# Mutating a nanobody against an ArsR family regulator

The target is an ArsR family transcriptional regulator from Synergistales.

Target sequence: MDLIDGAVDSRVEMLKALAHPVRLRIVEVLGKGRLCVCQLAGMFPLDRTTVSKHLSVLKEAGVLEDCREGREIYYRLKIPCIGDFIACLDRMAAGGVCRCGSFGVKEDEA

Starting nanobody, numbered sequentially along the chain: EVQLVESGGGVVQPGGSLRLSCAASGFTSSIDTMYWYRQAAGIERELIASIFRDGVGLYVDSVKGRFTISRDNSENTMYLQMNSLRAEDTGLYYCTALTLAELRRRGDLISYWGQGTLVTVSS

Folding the sequences together gives this model.
Amino acid sequence: MDLIDGAVDSRVEMLKALAHPVRLRIVEVLGKGRLCVCQLAGMFPLDRTTVSKHLSVLKEAGVLEDCREGREIYYRLKIPCIGDFIACLDRMAAGGVCRCGSFGVKEDEA
Amino acid sequence: EVQLVESGGGVVQPGGSLRLSCAASGFTSSIDTMYWYRQAAGIERELIASIFRDGVGLYVDSVKGRFTISRDNSENTMYLQMNSLRAEDTGLYYCTALTLAELRRRGDLISYWGQGTLVTVSS
């Protein structure tokens, strides 16, 4: 595969991976900390294989990372600020305001 | 104490409609996701629809396009609009709810069940 496609595709692939209601929800819940596959699979009216496919899409796009602890595989956000971005989108969709700087510490307001 | 109260079930002809309600009370943390399950005779309960806090609903294929889930976060109430009902939709319908605090603490989703509301679709 071309490295040029990888550079442009990596940002595009990340946005494509987020453009799904199940995957948006996965990212949202992981914003509060990691969860194992069994917890994530139980949240949706989907079979376990389908949920695992969504997790794989997010992992392949660089949104999530996994780690094994004992018999369990846990997922967490690889990019912690993405959870804040999704929360901002939710506020805007509900008619609220997403303020600049909510993703980190800023010195522009007191 | 946590309580989940389903209502709105009844007897209806095939092709008919029903609207179920679920009132949740007693939760100490914000309810993140609410769920509808159904149970036909001799079969385990199956998850058929879920709705997130933001109002996004997900459905199993067998009800997609016929059922619509909705919620009122201010009253912790959820609804299931069931249209184009079929005989195979007959069963006992249960609601339940998830807090992220419980998910992280206990590792399982379903801790609370009400009595359910019976839906009968008969010719």

All structures and binding effects described here were computed, not measured.

## Trial 1

V56I/A101V left predicted binding essentially unchanged, so the starting nanobody remained the template for further mutations. In CDR2, isoleucine rested against target P21, which valine had only grazed, but this small hydrophobic contact brought no evident benefit. Position 101, in CDR3, made no lasting contact with either side chain.

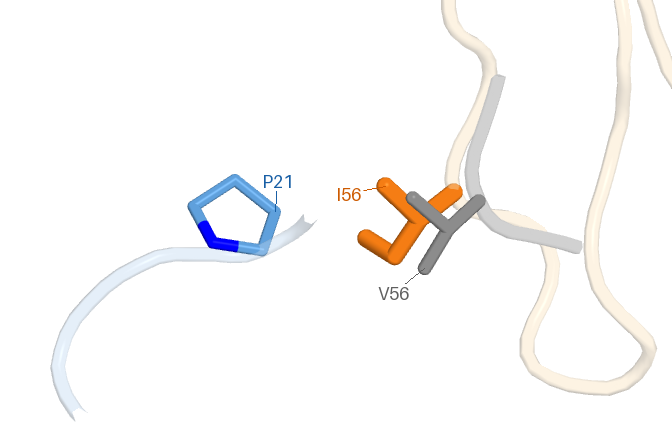
V56I beside target P21, with the old side chain in gray, the new one in orange and the target in blue. Each close-up shows one of several predicted models, with close polar atoms joined by dashes; the discussion ignores those that don't recur across predictions.

## Trial 2

T33I/R53S improved predicted binding and became the template. In CDR1, T33 had hydrogen-bonded to target R25, whereas I33 lay against target M43, a natural partner for a nonpolar side chain. Neither residue at CDR2 position 53 touched the target steadily. Meanwhile, the salt bridge to target R25 passed from binder D32 to D54. The new hydrophobic contact may explain the gain, although the mutations were not tested separately.

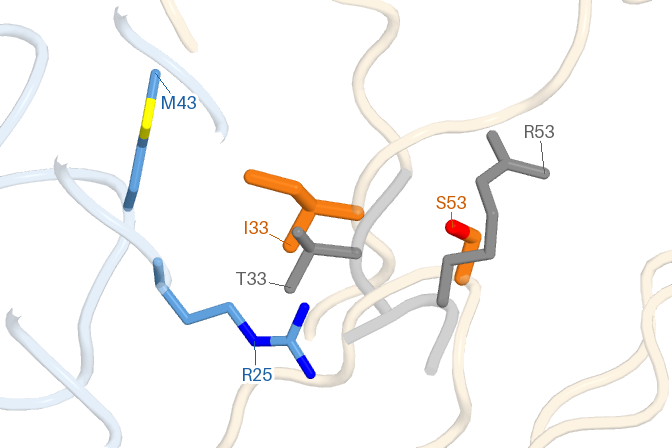
T33I/R53S with target R25 and M43.

## Trial 3

F52V/R104K was predicted to diminish binding sharply. In the template, the CDR2 ring of F52 lay against target R25 and F44, while R104 in CDR3 hydrogen-bonded to the target backbone at V29, K32 and G33. The variant could not be placed reliably, so its contacts are unknown. Valine offers less surface than phenylalanine, and lysine fewer hydrogen-bond donors than arginine, so either could have mattered.

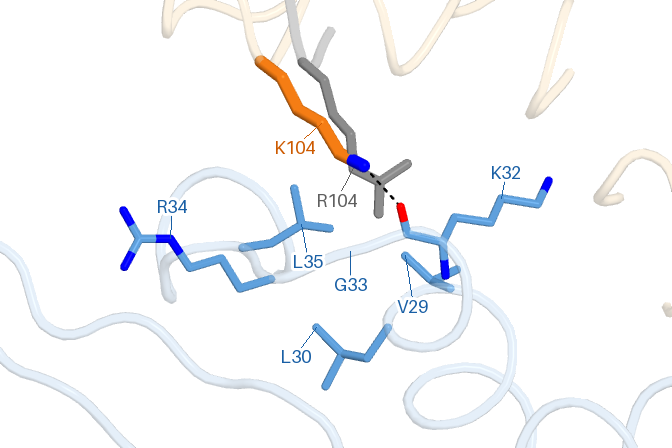
R104K near target V29, K32, G33 and L35.

## Trial 4

With D54L/D108Q the modelled interface improved, giving a new template. D54 had formed a salt bridge with target R25 but also sat near the negative charge of target D90. Leucine gave up the bridge and settled against that aspartate without repulsion. Nearby, binder F52 reached target V29 and binder S53 hydrogen-bonded to target E28. Position 108, in CDR3, had no stable contact before or after, which suggests, without proving, that position 54 mattered more.

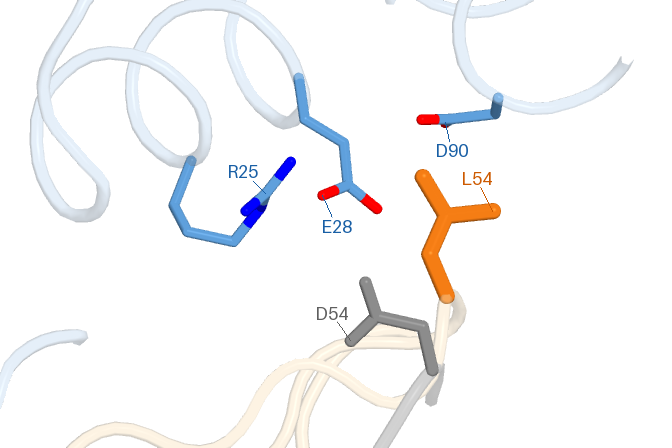
D54L among target R25, E28 and D90.

## Trial 5

Predicted binding was reduced by L54D/V56T, and the pair was dropped. D54 regained its salt bridge with target R25, and T56 hydrogen-bonded to that arginine where valine had simply leaned on it. However, binder F52 lost target V29, and binder S53 lost target E28. The added polar bonds apparently did not repay what was lost around them.

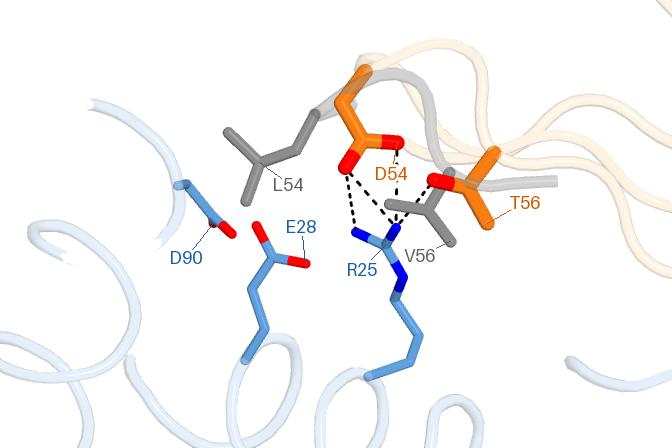
L54D/V56T with target R25, E28 and D90.

## Trial 6

S53R/R104G made no appreciable difference to predicted binding, and the template stayed. R53 gave up serine's hydrogen bond to target E28 and brought a positive charge near target K32. Glycine erased the bonds from R104 to the target backbone at K32 and G33. Those bonds therefore seem dispensable, pointing to F52V as the likelier problem in trial 3.

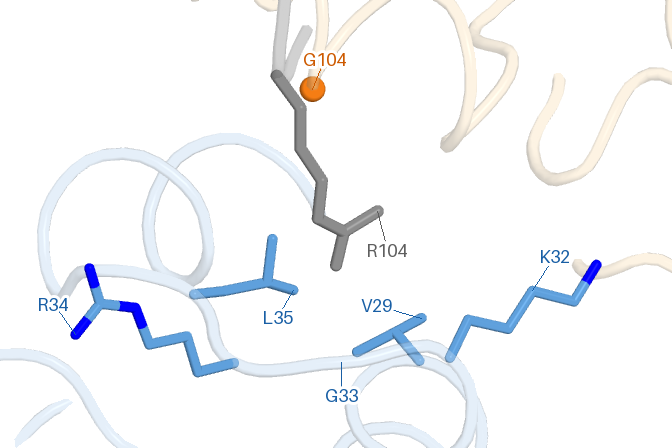
R104G beside target K32, G33, R34 and L35.

## Trial 7

After S53R/L54D, predicted binding was about the same, so neither mutation was kept. R53 again sat near target K32, while D54 bridged to target R25 but approached the acidic target residues E28 and D90. Binder R104 regained a hydrogen bond to the backbone of target V29. The contacts do not explain why these like charges were tolerated, but aspartate at position 54 was evidently not always costly.

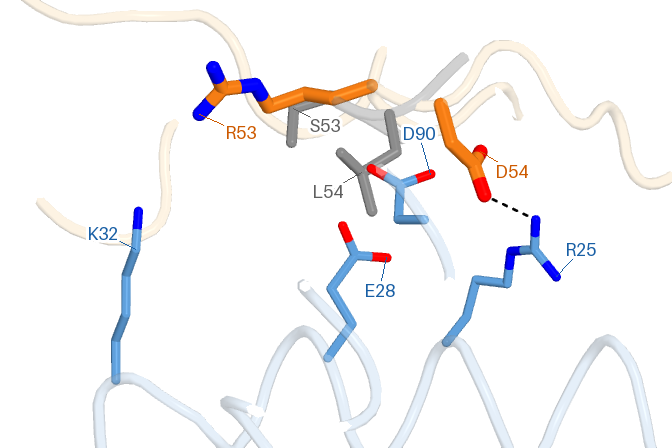
S53R/L54D with target R25, E28, K32 and D90.

## Trial 8

The modelled interface deteriorated severely with F52Q/R104L. F52 had spanned target R25, E28, V29 and F44, of which glutamine retained only R25. Binder I33 and S50 also let go of target M43, and binder S53 of target E28. L104 still touched target K32 and G33, without hydrogen bonds. Since even glycine had been tolerated there, losing the aromatic ring is the more probable cause.

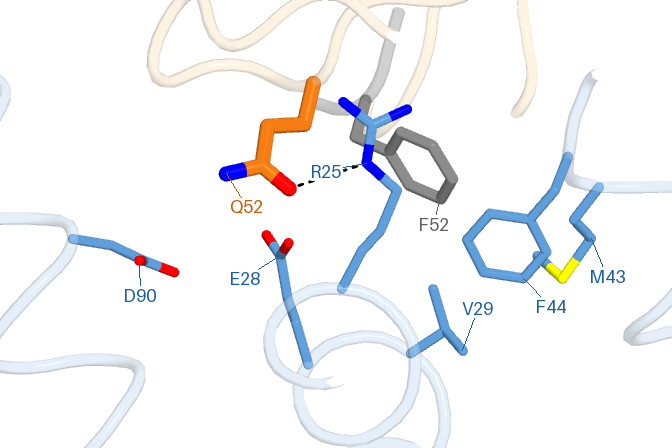
F52Q among target R25, E28, V29, M43 and F44.

## Trial 9

F52D/R104L greatly reduced predicted binding. D52 formed a salt bridge with target R25, but lay close to the like-charged target E28 and no longer covered target V29 or F44. L104 behaved as before, and the same neighboring contacts disappeared. A charge pair seems a poor substitute for a ring on this partly hydrophobic surface.

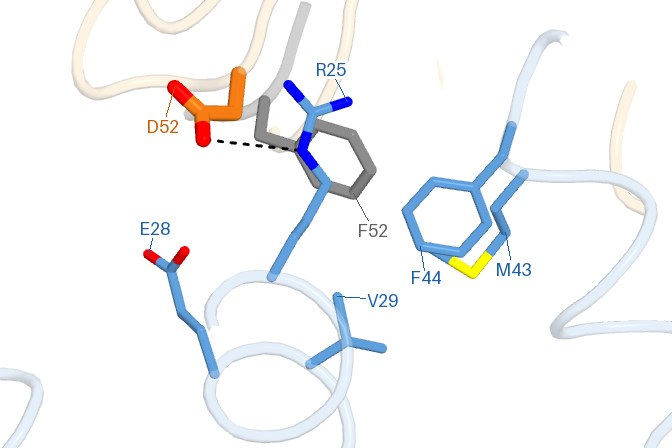
F52D with target R25, E28, V29 and F44.

## Trial 10

I33F/F52E was predicted to diminish binding. F33 touched target V29 in place of isoleucine's partner, target M43. E52 kept contact with target R25 but carried a negative charge toward target E28. A ring at position 33 thus reached part of the surface F52 had covered, apparently without fully replacing it.

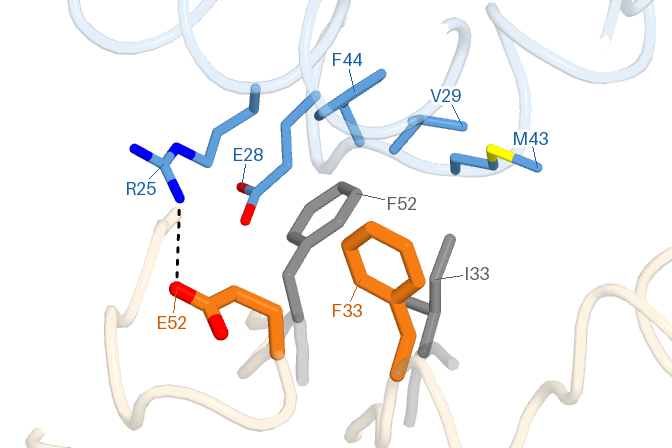
I33F/F52E near target R25, E28, V29 and M43.

## Trial 11

Predicted binding fell steeply with F52R/S53R. No dependable binding geometry emerged, so new contacts cannot be described. The mutations removed both the ring of F52 and the hydroxyl that bonded to target E28. Placing two arginines near target R25 and K32 may have added repulsion.

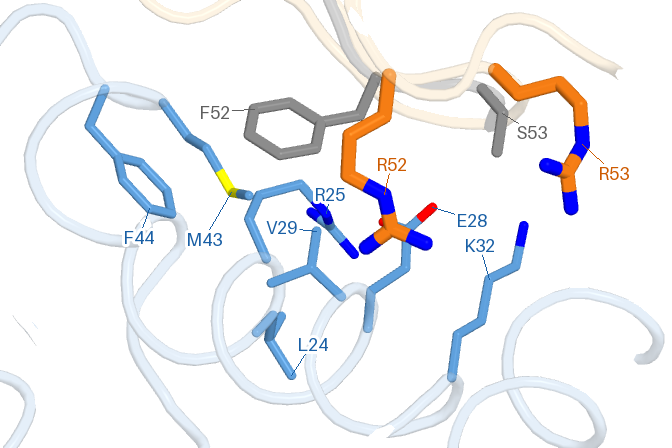
F52R/S53R laid onto the template's pose, with target R25, E28, V29, K32 and F44.

## Trial 12

I33T/L54D, which restored two starting residues, made the modelled interface deteriorate markedly. T33 lost isoleucine's contact with target M43 and only brushed target R25. D54 sat near target E28 and D90, this time without a salt bridge of its own. Lost hydrophobic packing and uncompensated repulsion plausibly added up.

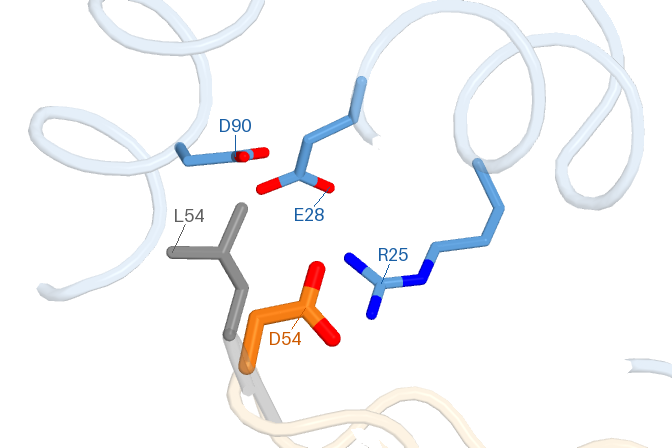
L54D beside target R25, E28 and D90.

## Trial 13

With V56Y/L58M, predicted binding held steady and the template was retained. Y56 leaned on target R25 as valine had. M58, also in CDR2, preserved leucine's contacts with target V22, F44 and P45 and added target R25. Both positions appear to accept other largely hydrophobic side chains.

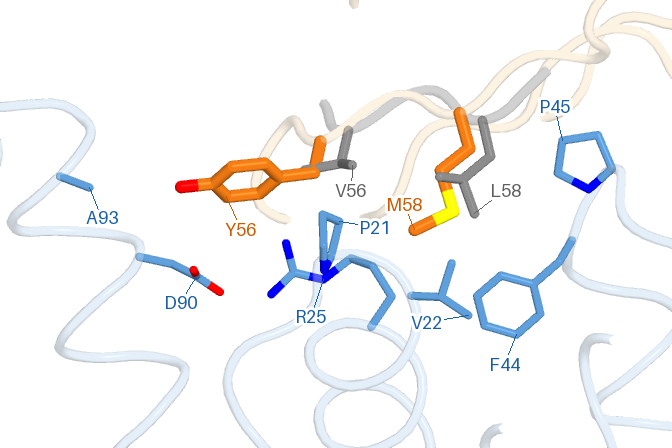
V56Y/L58M with target V22, R25, F44 and P45.

## Trial 14

I33T/V56I reduced predicted binding. I56 kept valine's contact with target R25, but T33 scarcely reached target M43, and binder L109 lost that methionine too. Because V56I had been tolerated in trial 1, the smaller, more polar residue at position 33 was probably responsible.

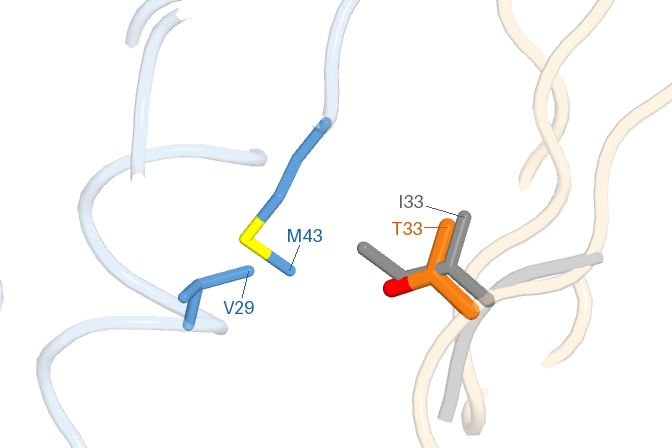
I33T next to target V29 and M43.

## Trial 15

L54Y/T99S was predicted to boost binding and was carried forward as the template. Where leucine had touched only target D90, tyrosine extended along the target helix over D90, R91 and A94. A broad, uncharged ring with a polar tip plausibly suits this mixed surface. Binder S53 added a backbone hydrogen bond with target E28, and binder L58 reached target P21 and R25. Position 99, in CDR3, made no persistent contact, though an indirect contribution is possible.

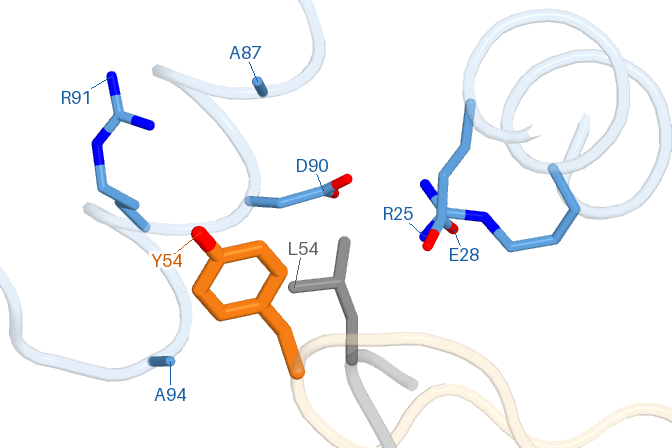
L54Y with target A87, D90, R91 and A94.

## Trial 16

S53E/L109V left predicted binding effectively unchanged and was not adopted. E53 kept the backbone hydrogen bond with target E28 and gained a salt bridge to target K32, but traded serine's side-chain bond for a like charge beside target E28. In CDR3, the shorter V109 lost leucine's contacts with target G42 and M43. Gains and losses may have cancelled.

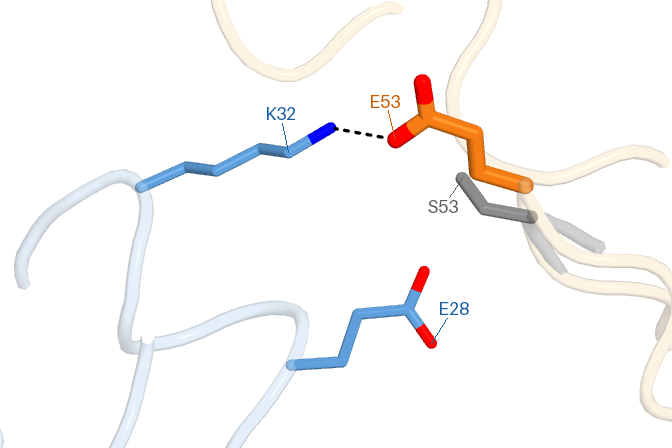
S53E with target E28 and K32.

## The best design

The best design came from trial 15 and carried T33I/R53S/D54Y/T99S/D108Q. Its predicted binding was greatly improved over the start, with moderate confidence in the modelled interface.

Final sequence: EVQLVESGGGVVQPGGSLRLSCAASGFTSSIDIMYWYRQAAGIERELIASIFSYGVGLYVDSVKGRFTISRDNSENTMYLQMNSLRAEDTGLYYCTALSLAELRRRGQLISYWGQGTLVTVSS

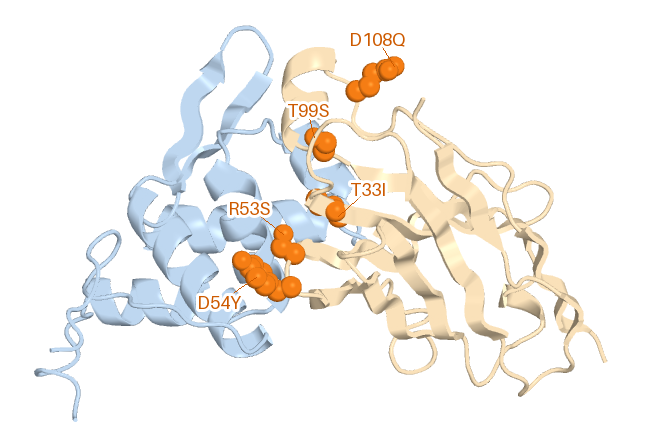
The final complex, with the target in pale blue, the binder in pale orange and side chains that differ from the start as orange spheres.

## What this target wants

Although the mutations came in pairs, the predictions most consistently favor phenylalanine at binder position 52, covering target R25, E28, V29 and F44. They also favor isoleucine at 33 against target M43, and a large uncharged residue at 54, best of all tyrosine, along target D90, R91 and A94. Hydrophobic side chains at binder positions 56 and 58 suit the surface around target V22, R25 and P45, while binder positions 53, 104 and 109 appear more forgiving.

The predictions argue against replacing binder F52 with a small, polar or charged residue, and against threonine at 33. Aspartate at 54, near target E28 and D90, was sometimes tolerated but looks risky. Across these trials, preserving broad side-chain packing served predicted binding better than trading it for a salt bridge.